# Minibinder mutants against an OmpH family outer membrane protein from Myxococcota

Target sequence: MNRYLALGCLGLGLMVSPLLSGMATSAVPAPKIGVIDIDSTLSTTPAGKRANDSFEKTRKAKQSELDKKQEELKKADADLDKQKAVLKPDVYAQKRQELEKKFVELQQVYVKLERDLAGERTKLIQDLLKQASPKVEALAKAEGVNIILDREAVVWADKAVDLTAKLNAEMK

Starting binder: PSFKLMLEMFMAMMEARRDFREALYELLDKAGGNSSVSKDIRKAEKEFEKLFTAAMKALFELMRREEEKEEKEEKKQ

The predicted pose of the binder on its target:
Amino acid sequence: MNRYLALGCLGLGLMVSPLLSGMATSAVPAPKIGVIDIDSTLSTTPAGKRANDSFEKTRKAKQSELDKKQEELKKADADLDKQKAVLKPDVYAQKRQELEKKFVELQQVYVKLERDLAGERTKLIQDLLKQASPKVEALAKAEGVNIILDREAVVWADKAVDLTAKLNAEMK
Amino acid sequence: PSFKLMLEMFMAMMEARRDFREALYELLDKAGGNSSVSKDIRKAEKEFEKLFTAAMKALFELMRREEEKEEKEEKKQ
């Protein structure tokens, strides 16, 4: 999913209106293709590091709320275990049912947390791509390339068409 | 019984993920900008999170089925 979105965003932004080599093969230069490894940009550049650090801060903050509910449930379970021998069976069953309800609630909190974090991750990736877009365009013009593809969309590419290092040098 | 096992599995899974993340971030710090090593570590993180999500979904499905089974038994009484 994320690879498809990143490829689509970069491809669309860079491939605006290319009707190139299909018109005349001998009089028009063949299209030049470049390749960029966006995963490398995310993992190794200062801009990518800032995005990852920002996401990690958000993840830790949201995880703290889940941790509190986990600890409460763990304590309630342990307390119920200690009380089992002295509780009437119907009281134990009622408290067990209440504990099960808390576990379902924890499940709901977990699912919401993971969904919210996926949305935050998508937003940060989109923001990084917006930052990269003018730099990718400038790089394409400087290198004379007509199309730039994400590495994940390419089975194989010669090092000569790999523009990743040049892009990463521009991503502050 | 079944509830207790599911609760223990959930707690163990969450603890294992917490431990894995702590170890992984420590490895990233020790890699110190070695982009090849850092990329491999991040790839391992991605694969772990994929497997963890699948396992947690399976656990939640089992919990949902047990809840539905208990509701049907209560209505019969």
């Amino acid at each position: 999913m994320n690879r498809y979105l990143a490829l689509g965003c970069l491809g669309l932004g860079l491939m605006v209106s290319p009707l190139l080599s299909g018109m005349a093969t001998s009089a028009v230069p063949a299209p030049k293709i470049g390749v960029i490894d966006i995963d490398s940009t995310l993992s190794t550049t200062p801009a990518g590091k800032r995005a990852n650090d920002s996401f990690e801060k958000t993840r830790k903050a949201k995880q703290s709320e889940l941790d509190k509910k986990q600890e409460e449930l763990k304590k309630a379970d342990a307390d119920l275990d200690k009380q089992k021998a002295v509780l009437k069976p119907d009281v134990y069953a009622q408290k067990r049912q209440e504990l099960e309800k808390k576990f379902v609630e924890l499940q709901q909190v977990y699912v919401k947390l993971e969904r919210d974090l996926a949305g935050e991750r998508t937003k940060l990736i989109q923001d990084l791509l917006k930052q990269a877009s003018p730099k990718v365009e400038a790089l394409a013009k400087a290198e004379g390339v007509n199309i730039i593809l994400d590495r994940e969309a390419v089975v194989w590419a010669d090092k000569a068409v790999d523009l990743t290092a040049k892009l990463n040098a521009e991503m502050k | 019984p079944s509830f207790k096992l599911m609760l223990e599995m959930f707690m163990a899974m969450m603890e294992a993920r917490r431990d894995f993340r702590e170890a992984l971030y420590e490895l990233l710090d020790k890699a110190g900008g070695n982009s090849s090593v850092s990329k491999d570590i991040r790839k391992a993180e991605k694969e772990f999170e994929k497997l963890f999500t699948a396992a947690m979904k399976a656990l939640f499905e089992l919990m949902r089925r047990e809840e539905e089974k208990e509701e049907k038994e209560e209505k019969k009484q």

None of these binders has been made or tested; every structure and binding effect is a computed prediction.

## Mutant 1: F10H

F10, in the binder's first helix, rests against the target's Q70, F103 and L106. Is F10H predicted to bind less or more avidly than the incumbent, the best design so far and for now the starting binder?

Result: Less avidly. H10 hydrogen-bonds to Q70 and still touches F103, but loses L106. A smaller, polar ring probably suits this largely hydrophobic patch less well.

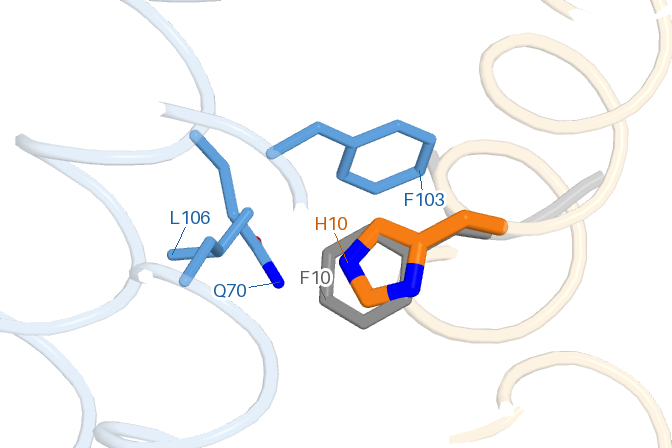
F10H beside target Q70, F103 and L106, with the old side chain gray, the new one orange and target residues blue. Throughout, dashed lines are the polar contacts of just the one model drawn; a bond that most other predictions lack is treated as absent in the text.

## Mutant 2: F52L, F60L and M63V

In the binder's second helix, F52 touches target Y110, F60 lies against Q107, Y110 and V111, and M63 meets F103. Can these replacements be regarded as beneficial for predicted binding?

Result: No, they are highly detrimental. L52 makes no lasting contact, L60 keeps only Q107, and V63 still reaches F103. Lost coverage of Y110 and V111 is a plausible cause, though no single replacement can be blamed.

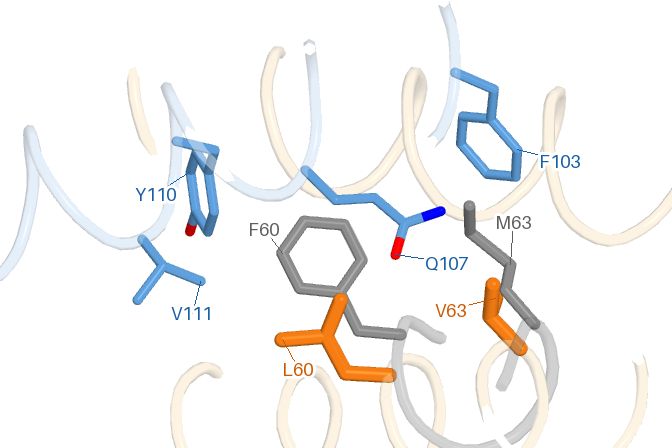
F60L and M63V with target F103, Q107, Y110 and V111.

## Mutant 3: K4Y, M11W and M63K

Binder K4 forms salt bridges with target D77 and D81, M11 touches Q70 and L73, and M63 touches F103. Is this mutant predicted to strengthen or weaken binding?

Result: To weaken it greatly. Y4 gives up both salt bridges for a hydrogen bond to target Y92 and contact with R96. W11 trades L73 for K74, and K63 brings a charge next to F103. Each change could contribute.

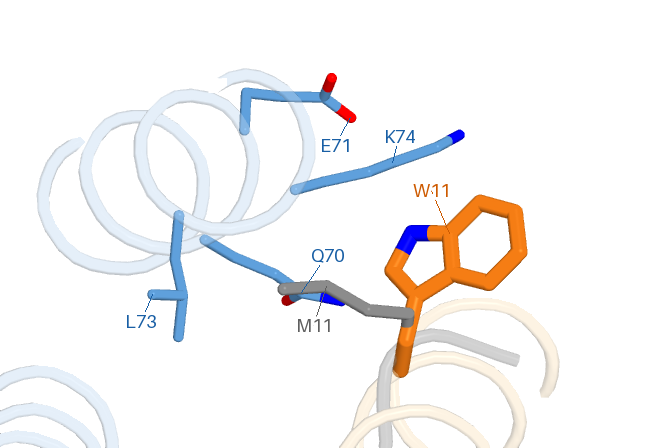
M11W with target Q70, E71, L73 and K74.

## Mutant 4: R17W

R17, in the binder's first helix, forms a salt bridge with target E114. Would you expect R17W to give a stronger or weaker binder?

Result: Neither; predicted binding is comparable, and the incumbent stays. The binder shifts, with W17 lying against target Y110 and hydrogen-bonding to E114. These contacts may offset the lost salt bridge.

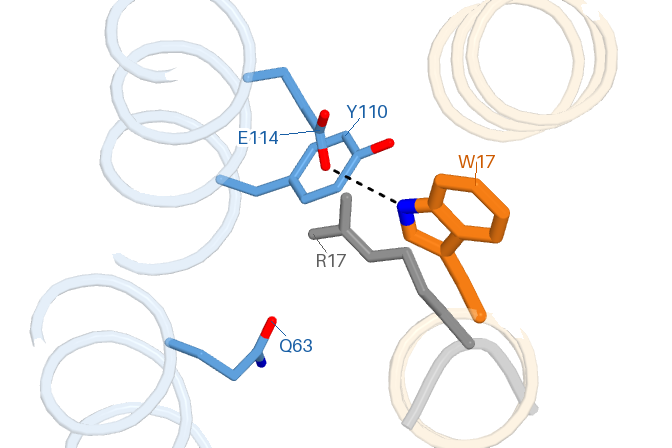
R17W with target Q63, Y110 and E114.

## Mutant 5: K46Y

K46, in the binder's second helix, has no persistent contact with the target. What is the expected affinity change for K46Y?

Result: None to speak of, so K46 is retained. Y46 touches M1 at the very start of the target chain, a contact that apparently adds little.

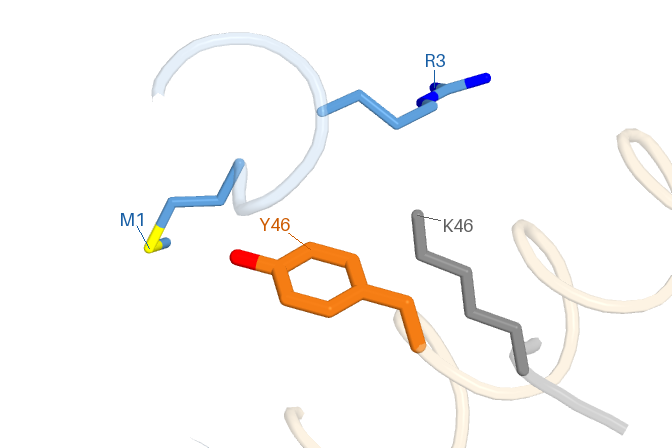
K46Y with target M1 and R3.

## Mutant 6: F10I

Binder F10 sits against target Q70, F103 and L106. What is your verdict on F10I: a help, a hindrance or neither for predicted binding?

Result: A major hindrance. I10 reaches only F103, the binder shifts, and its Y25 loses hydrogen bonds to target E56 and R59. Hydrophobicity alone seems insufficient, since a short, branched side chain cannot span the patch as the ring does.

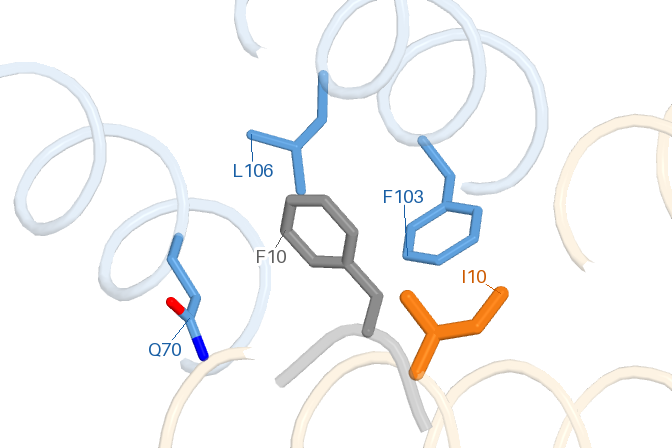
F10I with target Q70, F103 and L106.

## Mutant 7: F10A, R21K and E70V

Binder F10 touches target Q70, F103 and L106. Binder R21 lies against the similarly charged target R59, while binder E70 makes no lasting contact. Is this mutant predicted to bind less or more avidly than the incumbent?

Result: About equally avidly, and it is not adopted. The binder shifts, A10 keeps only F103, K21 grazes target E114, and V70 stays clear. Relief of the repulsion with R59 might compensate for the missing ring, but the contacts do not settle this.

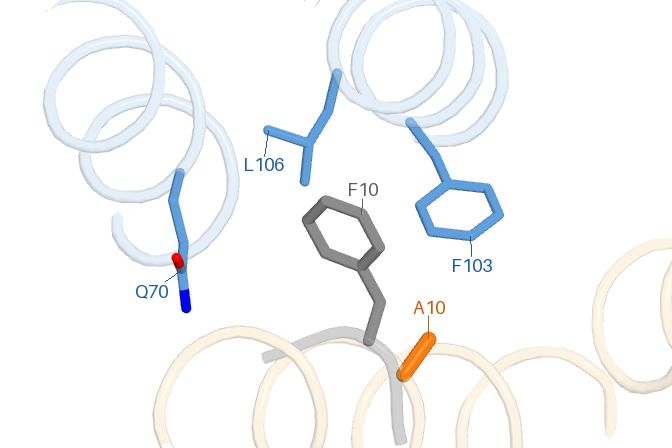
F10A with target Q70, F103 and L106.

## Mutant 8: K4I, E45A and E74F

Binder K4 pairs with target D77 and D81, and binder E45 with target R59. Binder E74 has no regular partner. Are these replacements expected to benefit engagement of the target?

Result: No, they are predicted to be detrimental. I4 only brushes target R96, and neither A45 nor F74 holds a contact. Losing salt bridges at two separate sites is the likely cost.

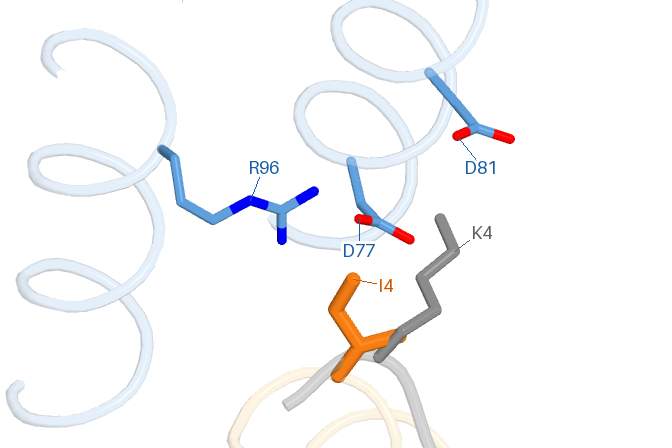
K4I with target D77, D81 and R96.

## Mutant 9: F10D, R18H and E45Q

Binder F10 contacts target Q70, F103 and L106, while R18 and E45 form salt bridges with target D67 and R59, respectively. Is this mutant predicted to strengthen or weaken binding?

Result: To weaken it severely. The binder cannot be placed reliably, so its new contacts are unknown. Putting a carboxylate at a hydrophobic patch while removing two charged partners could account for this.

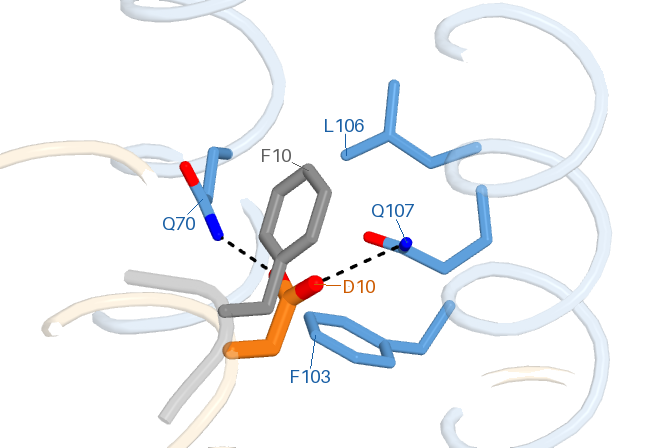
F10D with target Q70, F103, L106 and Q107.

## Mutant 10: L62F

L62, in the binder's second helix, makes no sustained contact with the target. Would you expect a stronger or weaker binder from L62F?

Result: Stronger, as predicted, and this mutant becomes the incumbent. F62 holds no target contact either, and binder Y25 loses its hydrogen bonds to target E56 and R59, so the contacts do not explain the gain. The ring may help seat the binder's own helices.

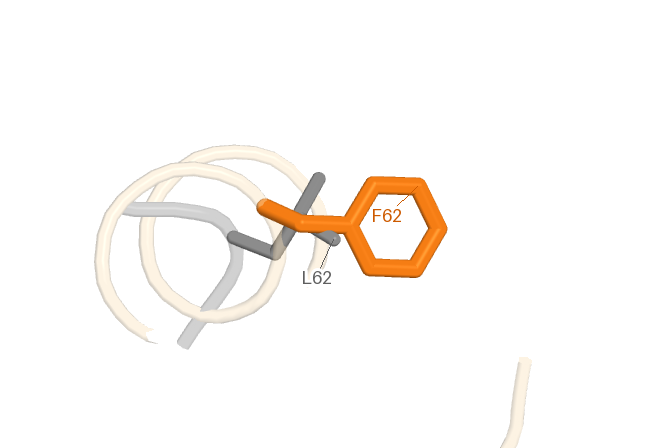
L62F, with no target residue near enough to be drawn.

## Mutant 11: L7F

L7, in the binder's first helix, nestles against target L73, D77 and F103. What is the expected affinity change for L7F?

Result: None of note, and the L62F incumbent stays. F7 touches the same three residues, suggesting that the site accepts a larger hydrophobic group without rewarding it.

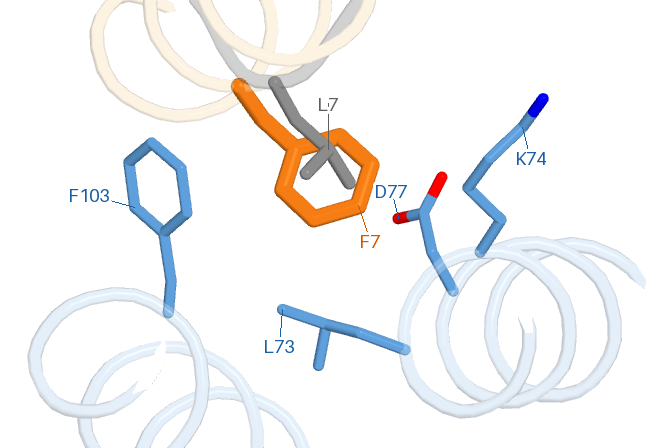
L7F with target L73, K74, D77 and F103.

## Mutant 12: F3L, M11Y and R18E

In the incumbent, F3 touches target R96, L99, E100 and F103; M11 touches Q70, L73, K74 and L106; and R18 pairs with D67. Are these replacements a predicted help, a hindrance or neither?

Result: A serious hindrance. L3 loses R96. Y11 hydrogen-bonds to the backbone at Q70 and K74 but leaves both leucines, and E18 pairs with target R59 instead of D67. The new polar contacts probably fail to repay the lost packing and original salt bridge.

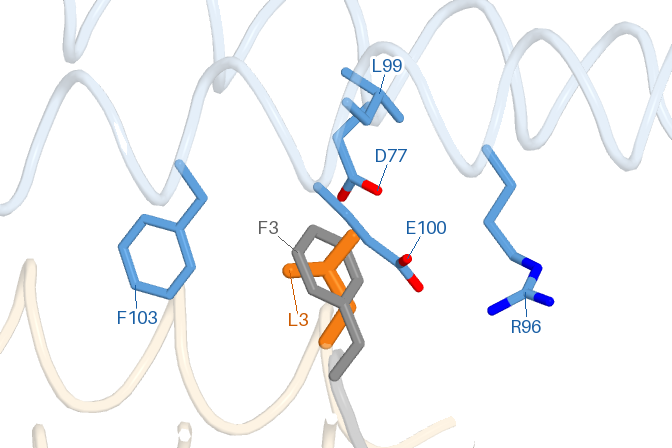
F3L with target D77, R96, L99, E100 and F103.

## Mutant 13: K4N, M14D and E49D

Binder K4 bridges target D77 and D81, M14 lies against L66, Q70 and Y110, and E49 has no stable contact. Is this mutant predicted to bind less or more avidly than the incumbent?

Result: Less avidly. N4 keeps just a hydrogen bond to D77, and D49 remains unengaged. D14 hydrogen-bonds to target Q63 and Q70 but sits near the negative D67. Repulsion, lost packing and lost salt bridges may all play a part.

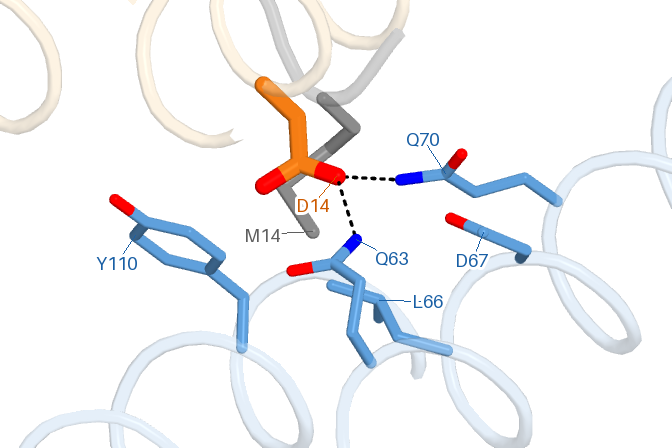
M14D with target Q63, L66, D67, Q70 and Y110.

## Mutant 14: F3Y, L7A and R21K

Binder F3 touches target R96, L99, E100 and F103; L7 touches L73, D77 and F103; and R21 rests on R59. Can these replacements be considered beneficial for predicted binding?

Result: No, they are strongly detrimental. Y3 retains only E100, A7 only F103, and K21 scarcely reaches R59. Thinner packing at the start of the first helix is the likeliest explanation, although the replacements are not tried separately.

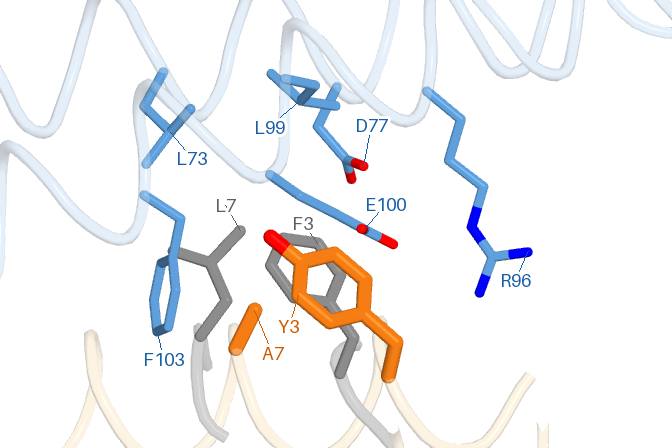
F3Y and L7A with target L73, D77, R96, L99, E100 and F103.

## Mutant 15: F10A

In the current incumbent, F10 contacts target F103 and L106. Is F10A alone predicted to strengthen or weaken binding?

Result: To weaken it sharply. A10 keeps F103 but loses L106, probably leaving the patch underfilled. The neutral outcome of mutant 7 may therefore depend on its other replacements, its shifted position or its different parent.

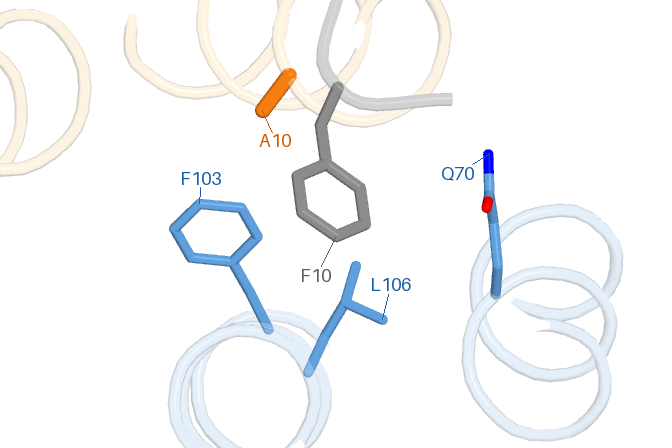
F10A with target Q70, F103 and L106.

## Mutant 16: K4N

Binder K4 forms salt bridges with target D77 and D81. With K4N alone, would you expect a stronger or weaker binder?

Result: Weaker, by prediction. N4 hydrogen-bonds to target R96, and both salt bridges disappear. Together with the tyrosine and isoleucine mutants, this suggests that the acidic pair favors a positive partner.

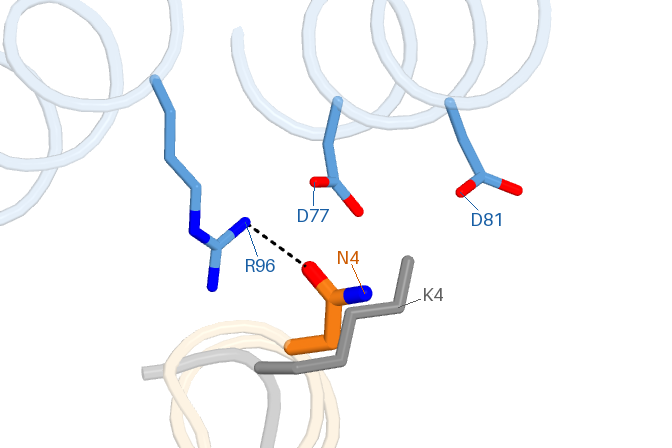
K4N with target D77, D81 and R96.

## Mutant 17: E22D, F52L and E67Y

Binder E22, in the first helix, and E67, in the second, make no lasting target contact, while F52 only skims target Y110. What is the expected affinity change for this mutant?

Result: An increase, making it the new incumbent. D22 forms salt bridges with target R59 and K60, despite lying near the negative E56. Neither L52 nor Y67 engages the target. The new salt bridges are a plausible cause, but E22D is not tried alone. Tolerance of F52L here hints that mutant 2 suffers more from its other replacements.

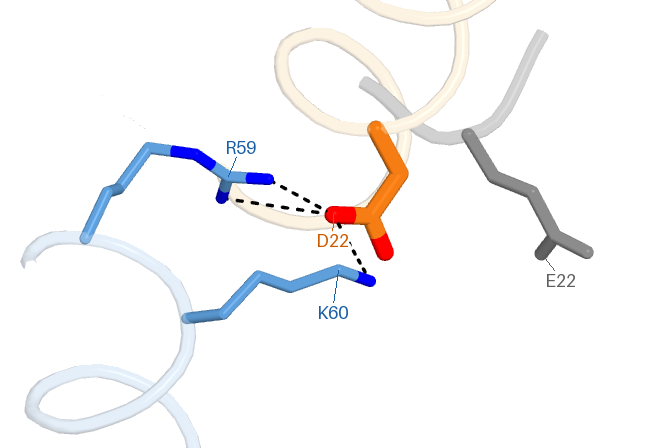
E22D with target R59 and K60.

## The final design

Mutant 17 is the best design overall, carrying E22D, F52L, L62F and E67Y. Its interface is modelled with confidence, and it is predicted to bind far better than the starting binder.

Final binder: PSFKLMLEMFMAMMEARRDFRDALYELLDKAGGNSSVSKDIRKAEKEFEKLLTAAMKALFEFMRREYEKEEKEEKKQ

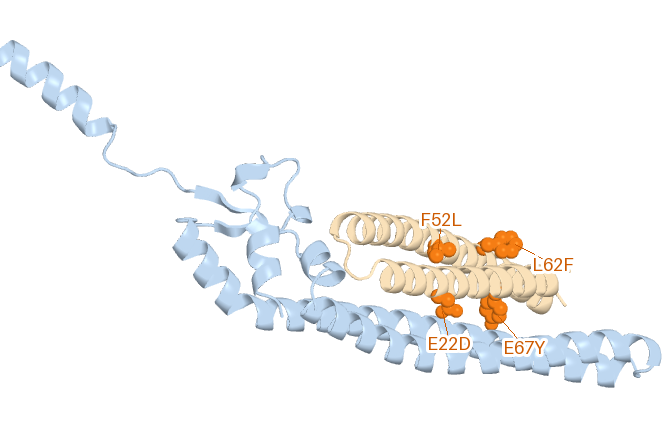
The final complex, with the target pale blue, the binder pale orange and the side chains that differ from the start as orange spheres.

## What this target wants

The predictions favor large hydrophobic side chains along the target's L73, L99, F103, L106 and Y110. Binder F3, L7, F10, M11 and M14 supply these from the first helix, supported by M56, F60 and M63 from the second. The evidence is clearest for phenylalanine at position 10, while position 7 accepts leucine or phenylalanine.

Around this core, they favor complementary charges: binder K4 opposite target D77 and D81 and, on evidence from combined replacements only, R18 opposite D67 and D22 opposite R59 and K60. Position 17 tolerates arginine or tryptophan beside target E114. Phenylalanine is also favored at binder position 62, despite making no steady target contact.

The predictions argue against shrinking the core side chains, making them polar or charged, or neutralizing position 4. In these mutants, new hydrogen bonds generally do not make up for lost hydrophobic packing.